Mutating a nanobody against a DUF5615 domain-containing protein

The target was a DUF5615 domain-containing protein from a Thermoproteota archaeon, possibly a single domain of it: MKVLTVGDLGIRGADDEEVLEAAAGLRVPLLSLDVKDFSRLHVSWLNGRMAHFGIILVSTKSLRILGPGGVAARVVEVLGWYRGQTGWVHYV

The starting binder was a nanobody of 114 residues: QVQLVESGGGLVQAGGSLRLSCAASGSISDHGVMGWYRQAPGKQRELVAAIIFEDDTVYADSVKGRFTLSRDNAKNTVYLQMNSLKPEDTAVYYCNVEGFGGYWGQGTQVTVSS

The predicted pose of the binder on its target:
């Protein structure tokens, strides 16, 4: 099961919309630490009736508490919960 | 887990106003997107207004300038002030908190008569 992360695109300063479009084009969920920016994009896409294949947003607080391993485990759970669904956002 | 209760719907004449409330019964301190959606008979559910975190607000084009979304953090409540109501605003209005298992309220009916 594949998830596109912001790290996969590097730190190019790529437009957040370009990142979400790339994930949608690959038909995979997006994982990001840019909670506010991708929350805005999600709402913008809903308003424009456009769909993505899921966004998992991890706060820096959650990453600190859970650690990378804890976050990875939560992501696996989330992908299971939303399997086959589009247009969802989940906060970790 | 968050539970949501909508209120404030009803019947109103065109040009009138209503104020919808959505009270949350649980922690929303890690909230992402909260807002109002509506569904008219035979139509898909559509976004009306959403607040992103504390102060970023998005409105559907059809309601801009007429509807105002606000939040009272002390009461864990989100309000939708609806002014200059039109018959096409007739719908069931739902409150939603995105990203926590897709929790929806039961909805509140708004009917705007001409």
């Amino acid at each position: 099961m594949k998830v596109l992360t912001v790290g996969d695109l590097g730190i190019r300063g790529a437009d957040d919309e370009e990142v979400l479009e790339a994930a949608a084009g690959l038909r995979v969920p997006l994982l990001s630490l840019d909670v506010k920016d991708f929350s805005r994009l999600h709402v913008s896409w809903l308003n424009g009736r456009m769909a993505h294949f899921g966004i998992i947003l991890v706060s820096t607080k959650s990453l600190r508490i859970l650690g990378p391993g804890g976050v990875a485990a939560r992501v696996v759970e989330v992908l299971g919960w939303y399997r086959g669904q589009t247009g969802w956002v989940h906060y970790v | 887990q968050v539970q949501l209760v909508e209120s404030g719907g009803g019947l109103v004449q065109a040009g009138g106003s209503l104020r919808l409330s959505c009270a949350a019964s649980g922690s929303i301190s890690d909230h992402g997107v909260m807002g109002w959606y509506r569904q008219a008979p035979g139509k898909q559910r559509e976004l009306v207004a959403a607040i992103i975190f504390e102060d970023d607000t998005v409105y559907a084009d059809s309601v801009k300038g007429r509807f105002t979304l606000s939040r009272d953090n002390a009461k864990n409540t989100v309000y939708l002030q609806m002014n200059s109501l039109k018959p096409e605003d007739t719908a069931v209005y739902y409150c939603n908190v995105e990203g926590f298992g897709g929790y929806w309220g039961q909805g509140t009916q708004v009917t705007v008569s001409s």

The site took in a helical face of the target, including V35, S39, R40, H42, V43, L46 and N47, along with the loop residue R49 and a nearby strand running from W88 to Y91. Residues are numbered sequentially along each chain, without an antibody numbering scheme. All structures and outcomes here were computed, and none was tested by experiment.

In the starting model, binder V33 in CDR1 and I52 and V58 in CDR2 gathered around target V43, with I52 also reaching target S39 and R40. Also in CDR2, F53 lay against target V35 and K36, and D56 formed a salt bridge with target R40. From the binder's framework, Y37 met target L46, L47 met target N47, and E46 paired with target R49. Each mutant was made from the best design so far and compared with it.

The first mutant combined G32N and V33I in CDR1 with G102S in CDR3, and its predicted binding to the target was higher. Binder I33 kept the valine's contact with target V43 and, being larger by a carbon, also reached target Y91. N32 only grazed that tyrosine, as the glycine had, and position 102 had no lasting contact before or after. The pose shifted: binder G99 gained a backbone hydrogen bond with the backbone of target Y91, while E46 lost its salt bridge and F53 left target K36. A hydrophobic side chain spanning helix and strand is a plausible benefit, but the credit could not be divided. All three mutations were carried forward.

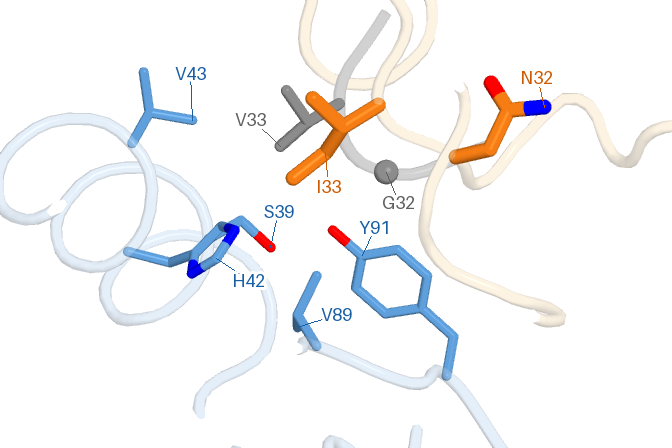
Binder mutations V33I and G32N near target S39, H42, V43, V89 and Y91, with old side chains in gray, new ones in orange and target residues in blue. The close-ups each come from a single predicted structure, whose polar contacts are dashed; only those that persist from model to model count as bonds in the text.

Carrying N32D in CDR1, D56V in CDR2 and G99A in CDR3, the binder was predicted to bind far worse than the best design so far. It could not be placed reliably, so only the old contacts offered clues. Valine could not reproduce the salt bridge from D56 to target R40, and alanine added a methyl group where G99 had bonded to the backbone of target V89 and Y91. Either change, or the new charge at position 32, might have been responsible.

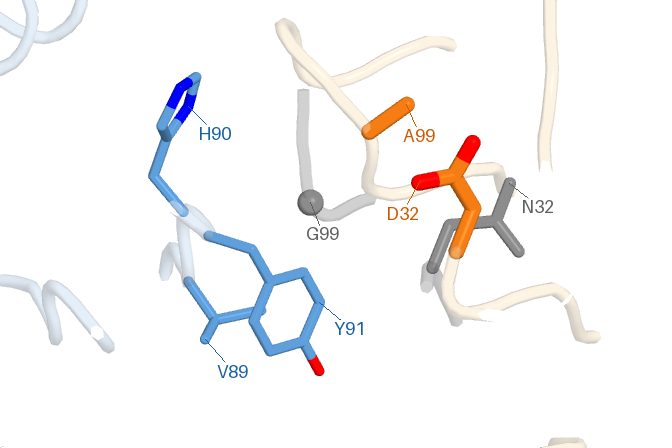
G99A and N32D, overlaid on the earlier pose, with target V89, H90 and Y91.

Between the best design so far and a mutant with I33F and M34L in CDR1 and F53N in CDR2, the better predicted binder was the existing design, by a wide margin. The mutant had no dependable pose. Binder I33 had fitted against target V43 and Y91, where a phenyl ring may have been too bulky. F53 had touched target V35 and Y91, and M34 had no regular partner on the target. This mutant alone could not show which change did the harm.

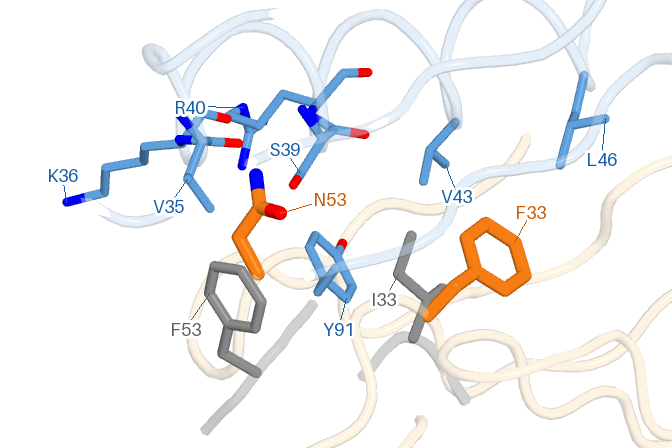
I33F and F53N, overlaid on the earlier pose, among target residues including V35, S39, V43 and Y91.

For Y59M in CDR2, predicted binding held steady. Neither tyrosine nor methionine made a persistent contact with the target, which probably explains the tolerance. Binder G99 lost its backbone bond to target V89 at no evident cost. The mutation was not kept.

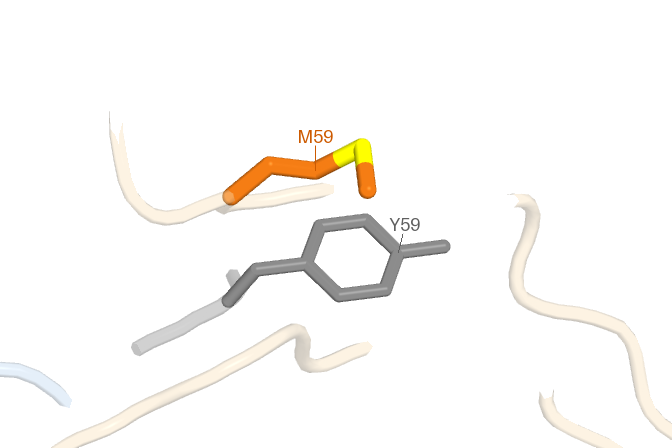
Y59M on the binder, with no target residue near enough to draw.

With E98R in CDR3, the binder was expected to bind much more weakly than the best design so far. The glutamate had hydrogen-bonded to target H42 and rested against both that histidine and target V89. Arginine is longer, oppositely charged and a hydrogen-bond donor, so it probably could not fill a place suited to an acceptor. No trustworthy pose emerged to confirm this.

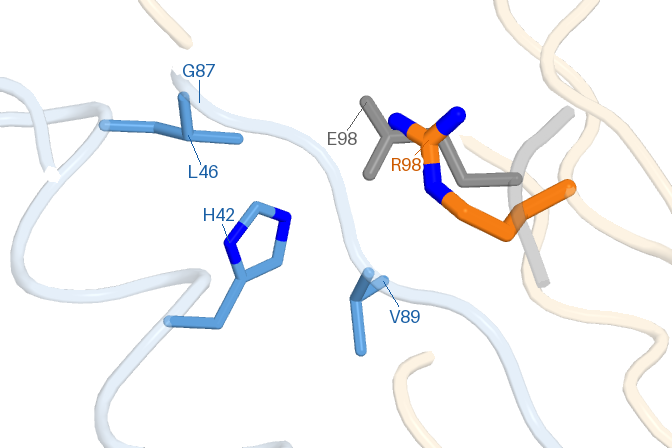
E98R, overlaid on the earlier pose, with target H42, L46, G87 and V89.

Of the best design so far and its N32F mutant in CDR1, the mutant was the worse predicted binder. The asparagine had only brushed target Y91, and the mutant's placement was uncertain, so the contacts did not explain the loss. A large hydrophobic ring may have suited this loop less well than a small residue.

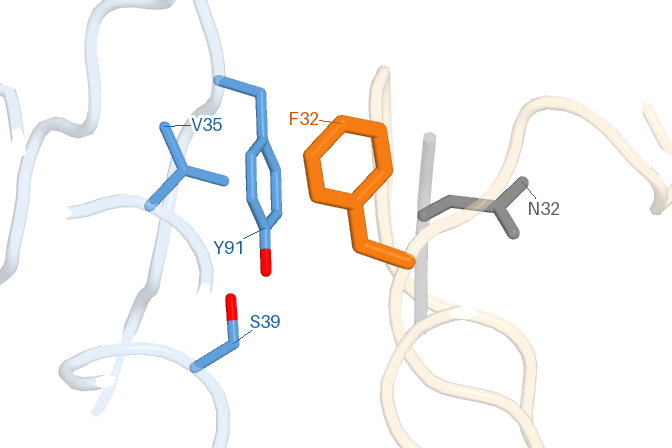
N32F beside target V35, S39 and Y91.

For G99K in CDR3, modelled binding was about unchanged. The glycine's backbone bonds to target V89 and Y91 disappeared, the lysine found no stable partner, and binder G101 lost its hydrogen bond to target Y82. In exchange, framework Q44 and the backbone of R45 engaged target R49, and binder F100 settled against target W81. These gains may have offset the losses, so a level outcome need not mean an undisturbed interface. Glycine was retained.

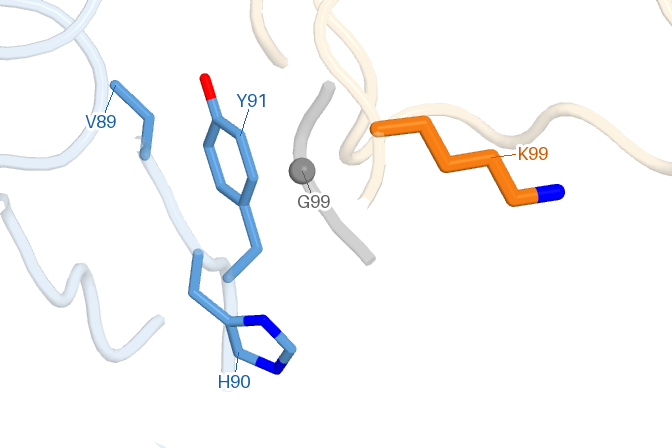
G99K beside target V89, H90 and Y91.

Carrying Y59D in CDR2, the binder was predicted to bind much like the best design so far. Aspartate, like the tyrosine, had no settled contact with the target. Since both a hydrophobic and an acidic replacement were tolerated, this side chain seemed to matter little to the interface. Tyrosine stayed.

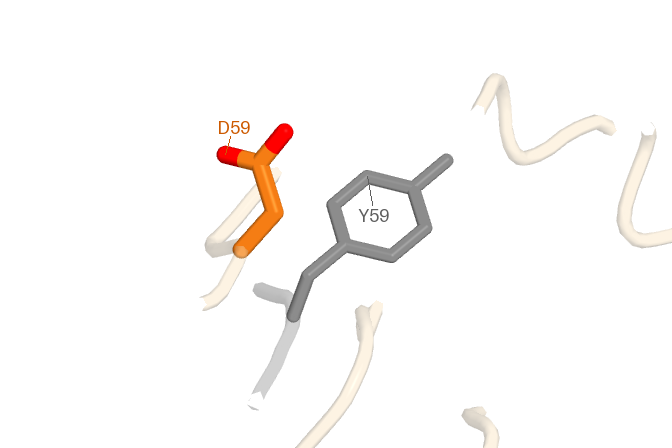
Y59D on the binder, with no target residue within drawing range.

When the CDR3 mutant E98L was set against the best design so far, the prediction strongly favored the existing design. Leucine could in principle still lie against target H42 and V89, but it could not supply the glutamate's hydrogen bond to the histidine. The mutant had no reliable pose. Together with E98R, this suggested that the position needed the carboxylate's chemistry as well as its bulk.

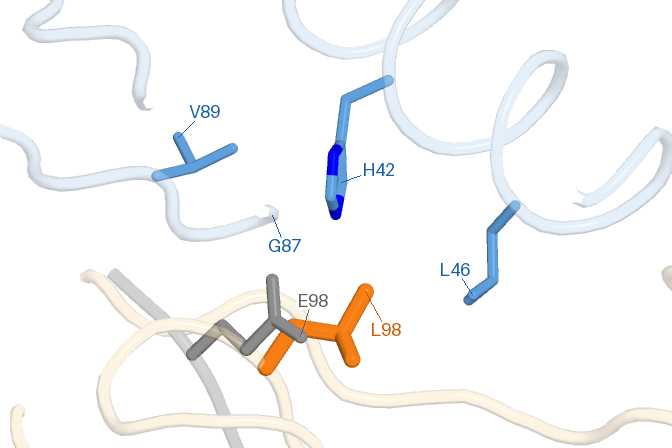
E98L with target H42, L46, G87 and V89.

For F53N alone, in CDR2, predicted binding was higher. The phenylalanine had leaned on target V35 and Y91, whereas the asparagine made no consistent contact, and binder G99 lost its bond to target V89. The contacts did not account for the gain, although a small polar residue may be easier to accommodate here. F53N was carried forward. Its earlier failure alongside I33F and M34L now pointed to those mutations, or to the combination.

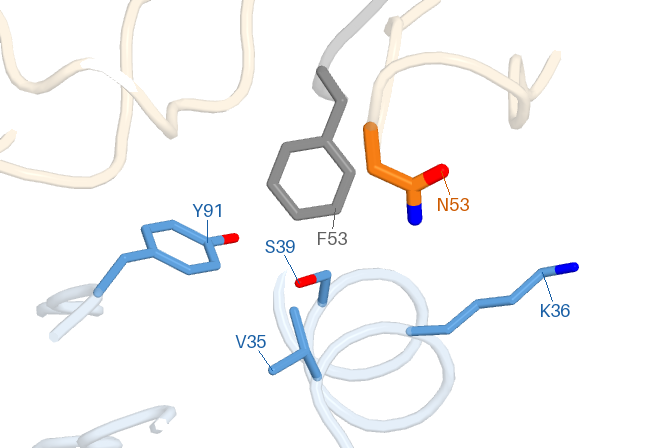
F53N near target V35, K36, S39 and Y91.

Carrying A50H, N53M and D56Q, all in CDR2, the binder was computed to bind far worse than the best design so far. No convincing pose was found. Of the replaced residues, only D56 had been steadily engaged, lying along target R40 and pairing with its charge. Neutral glutamine cannot form that salt bridge. This echoed the mutant containing D56V, but in both cases the accompanying mutations could have been at fault.

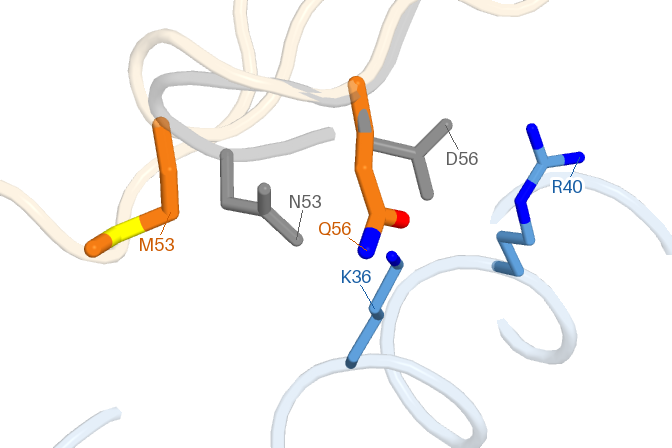
N53M and D56Q, overlaid on the earlier pose, with target K36 and R40.

Of the best design so far and the CDR3 mutant F100S, the better predicted binder was the mutant. Phenylalanine had rested on target W81 and H90, while serine hydrogen-bonded to the backbone of target Y91. Exposed backbone along a strand offers polar partners, which may suit a small hydroxyl group. Elsewhere, binder D30 and E46 formed salt bridges with target K61 and R49 respectively, binder H31 met target V35, and binder G101 lost its bond to target Y82. The benefit may therefore have been spread across the interface. F100S was kept.

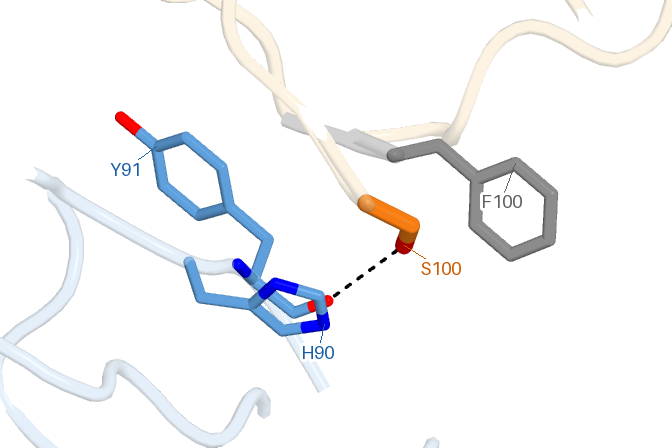
F100S with target H90 and Y91, the old binder overlaid on the new pose.

For V58F in CDR2, predicted binding rose. Valine had touched only target V43, whereas phenylalanine also reached target N47, a turn further along the helix. Covering more of that face was a likely source of the gain. Binder G101 recovered its bond to target Y82, while contacts lapsed between binder I33 and target Y91, binder E46 and target R49, and the backbone of binder Y59 and target N47. V58F was carried forward.

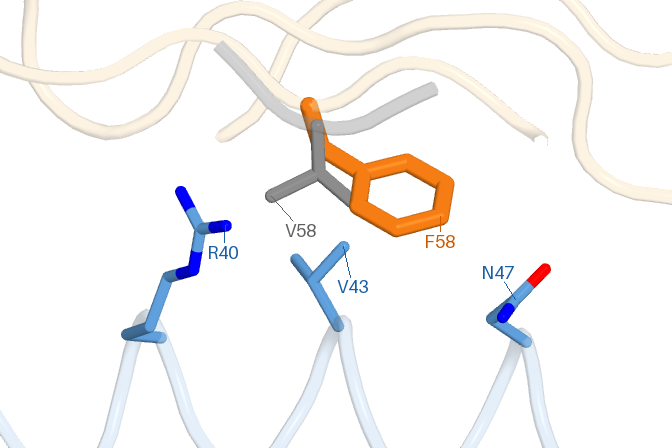
V58F beside target R40, V43 and N47.

With D30N in CDR1 and G99F and S100G in CDR3, the binder was predicted to bind far worse than the best design so far. Its contacts changed little. F99 kept the backbone bond to target Y91, G100 skimmed target Y82, V89 and H90, and N30 just reached target K61. By this stage S100 had itself been only lightly engaged, and D30 had no persistent partner. The contacts left the large drop unexplained, though moving a glycine can change which shapes a loop prefers.

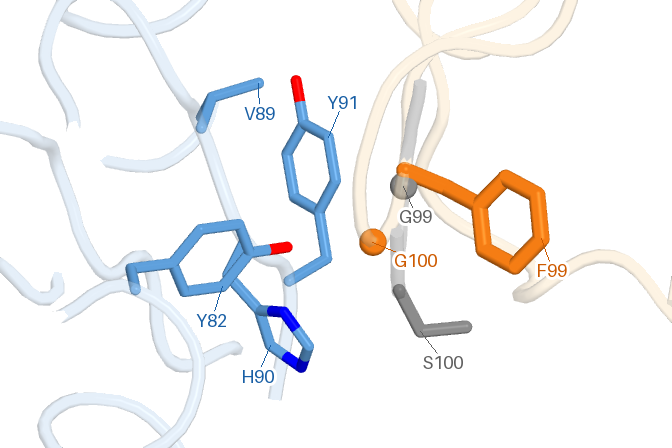
G99F and S100G with target Y82, V89, H90 and Y91.

Between the best design so far and its G99I mutant in CDR3, the existing design was by far the better predicted binder. The backbone bond to target Y91 survived, and binder I33 and S100 even gained contacts with that residue. However, binder E98 lost its hydrogen bonds to target H42 and the backbone of target V89, and binder G101 lost its bond to target Y82. The branched side chain seemed to have pulled its neighbors out of position.

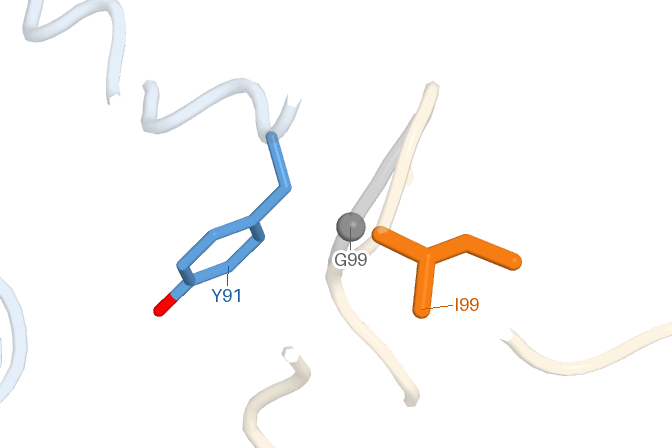
G99I beside target Y91.

For E98L, now made in the updated design, predicted binding was again much lower. This time a pose showed what changed. Leucine still lay against target V89, but it lost the hydrogen bond to that residue's backbone and all contact with target H42. Binder G101 also let go of target Y82. A new bond from binder S100 to the backbone of target Y91 evidently did not compensate.

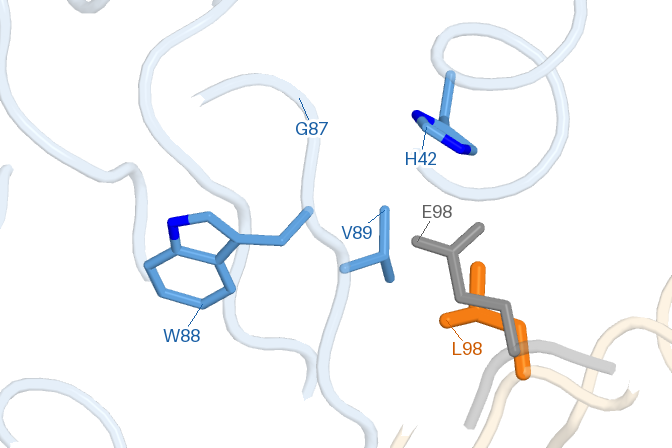
E98L with target H42, G87, W88 and V89.

Carrying G99L in CDR3, the binder was expected to bind far worse than the best design so far. As with isoleucine, the backbone bond to target Y91 remained while the hydrogen bonds from binder E98 and G101 vanished. Added packing, of binder I33 on target Y91 and binder Y37 on target L46, did not rescue it. Lysine had been tolerated at position 99 in an earlier design that still had F100 and rearranged its contacts, so the preference for glycine probably depended on the surrounding sequence.

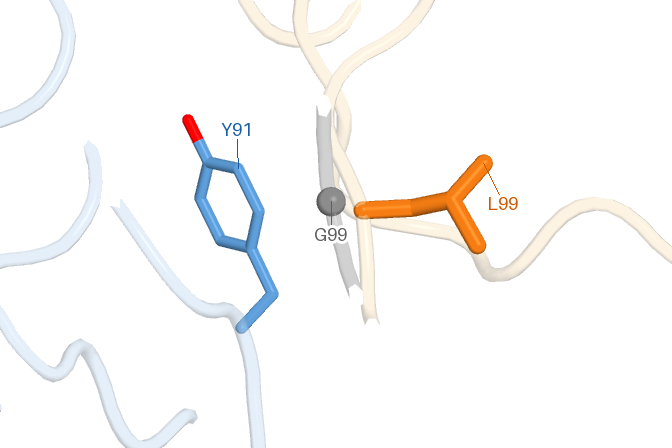
G99L beside target Y91.

Of the best design so far and the CDR2 mutant I52Q, the former was predicted to bind much better. Isoleucine had nestled against target S39, R40 and V43, in the middle of the helical face. Flexible, polar glutamine was probably a poor substitute for that compact hydrophobic shape, though the mutant gave no reliable pose to inspect.

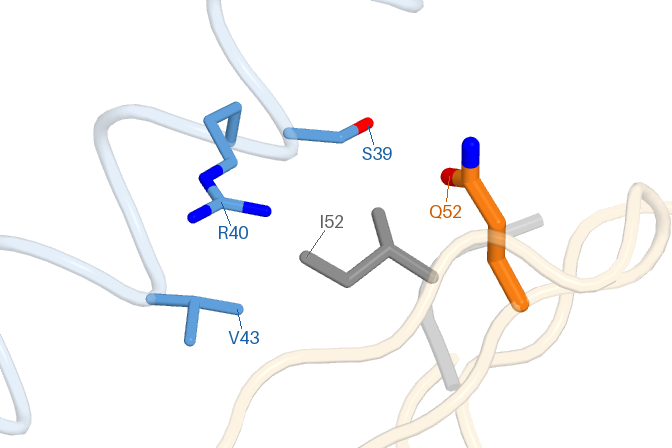
I52Q, overlaid on the earlier pose, with target S39, R40 and V43.

The best design overall carried G32N, V33I, F53N, V58F, F100S and G102S. It had a confidently modelled interface and was predicted to bind far better than the starting nanobody. Its sequence was: QVQLVESGGGLVQAGGSLRLSCAASGSISDHNIMGWYRQAPGKQRELVAAIINEDDTFYADSVKGRFTLSRDNAKNTVYLQMNSLKPEDTAVYYCNVEGSGSYWGQGTQVTVSS

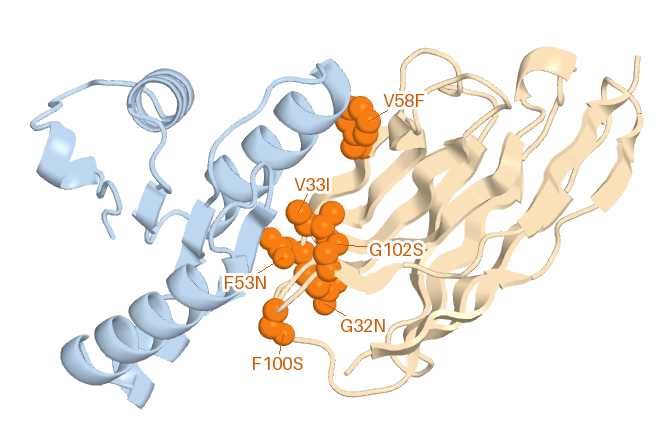
The whole final complex, with the target in pale blue, the binder in pale orange and the side chains that differ from the start as orange spheres.

On the target's helix, the predictions favored hydrophobic cover for V43, supplied by isoleucines at binder positions 33 and 52 and an aromatic ring at 58 that extended to target N47. Polar residues bordered this patch. Binder D56 paired with target R40, although its value was never tested alone. Binder N53, preferred over phenylalanine, ended up hydrogen-bonded to target S39 and resting on target Y91. Binder H31 touched target V35 and Y91, and framework Q44 bonded to target R49.

Along the target's strand, the predictions favored a CDR3 able to place hydrogen bonds precisely: glutamate at 98 for target H42 and the V89 backbone, glycine at 99 against the backbone of target Y91, a small polar residue at 100, and the backbone of G101 reaching target Y82. They disfavored leucine or arginine at binder position 98, glutamine at 52, phenylalanine at 32, and bulky hydrophobic residues at 99 in the final loop. The changes tried at binder position 59 made little predicted difference.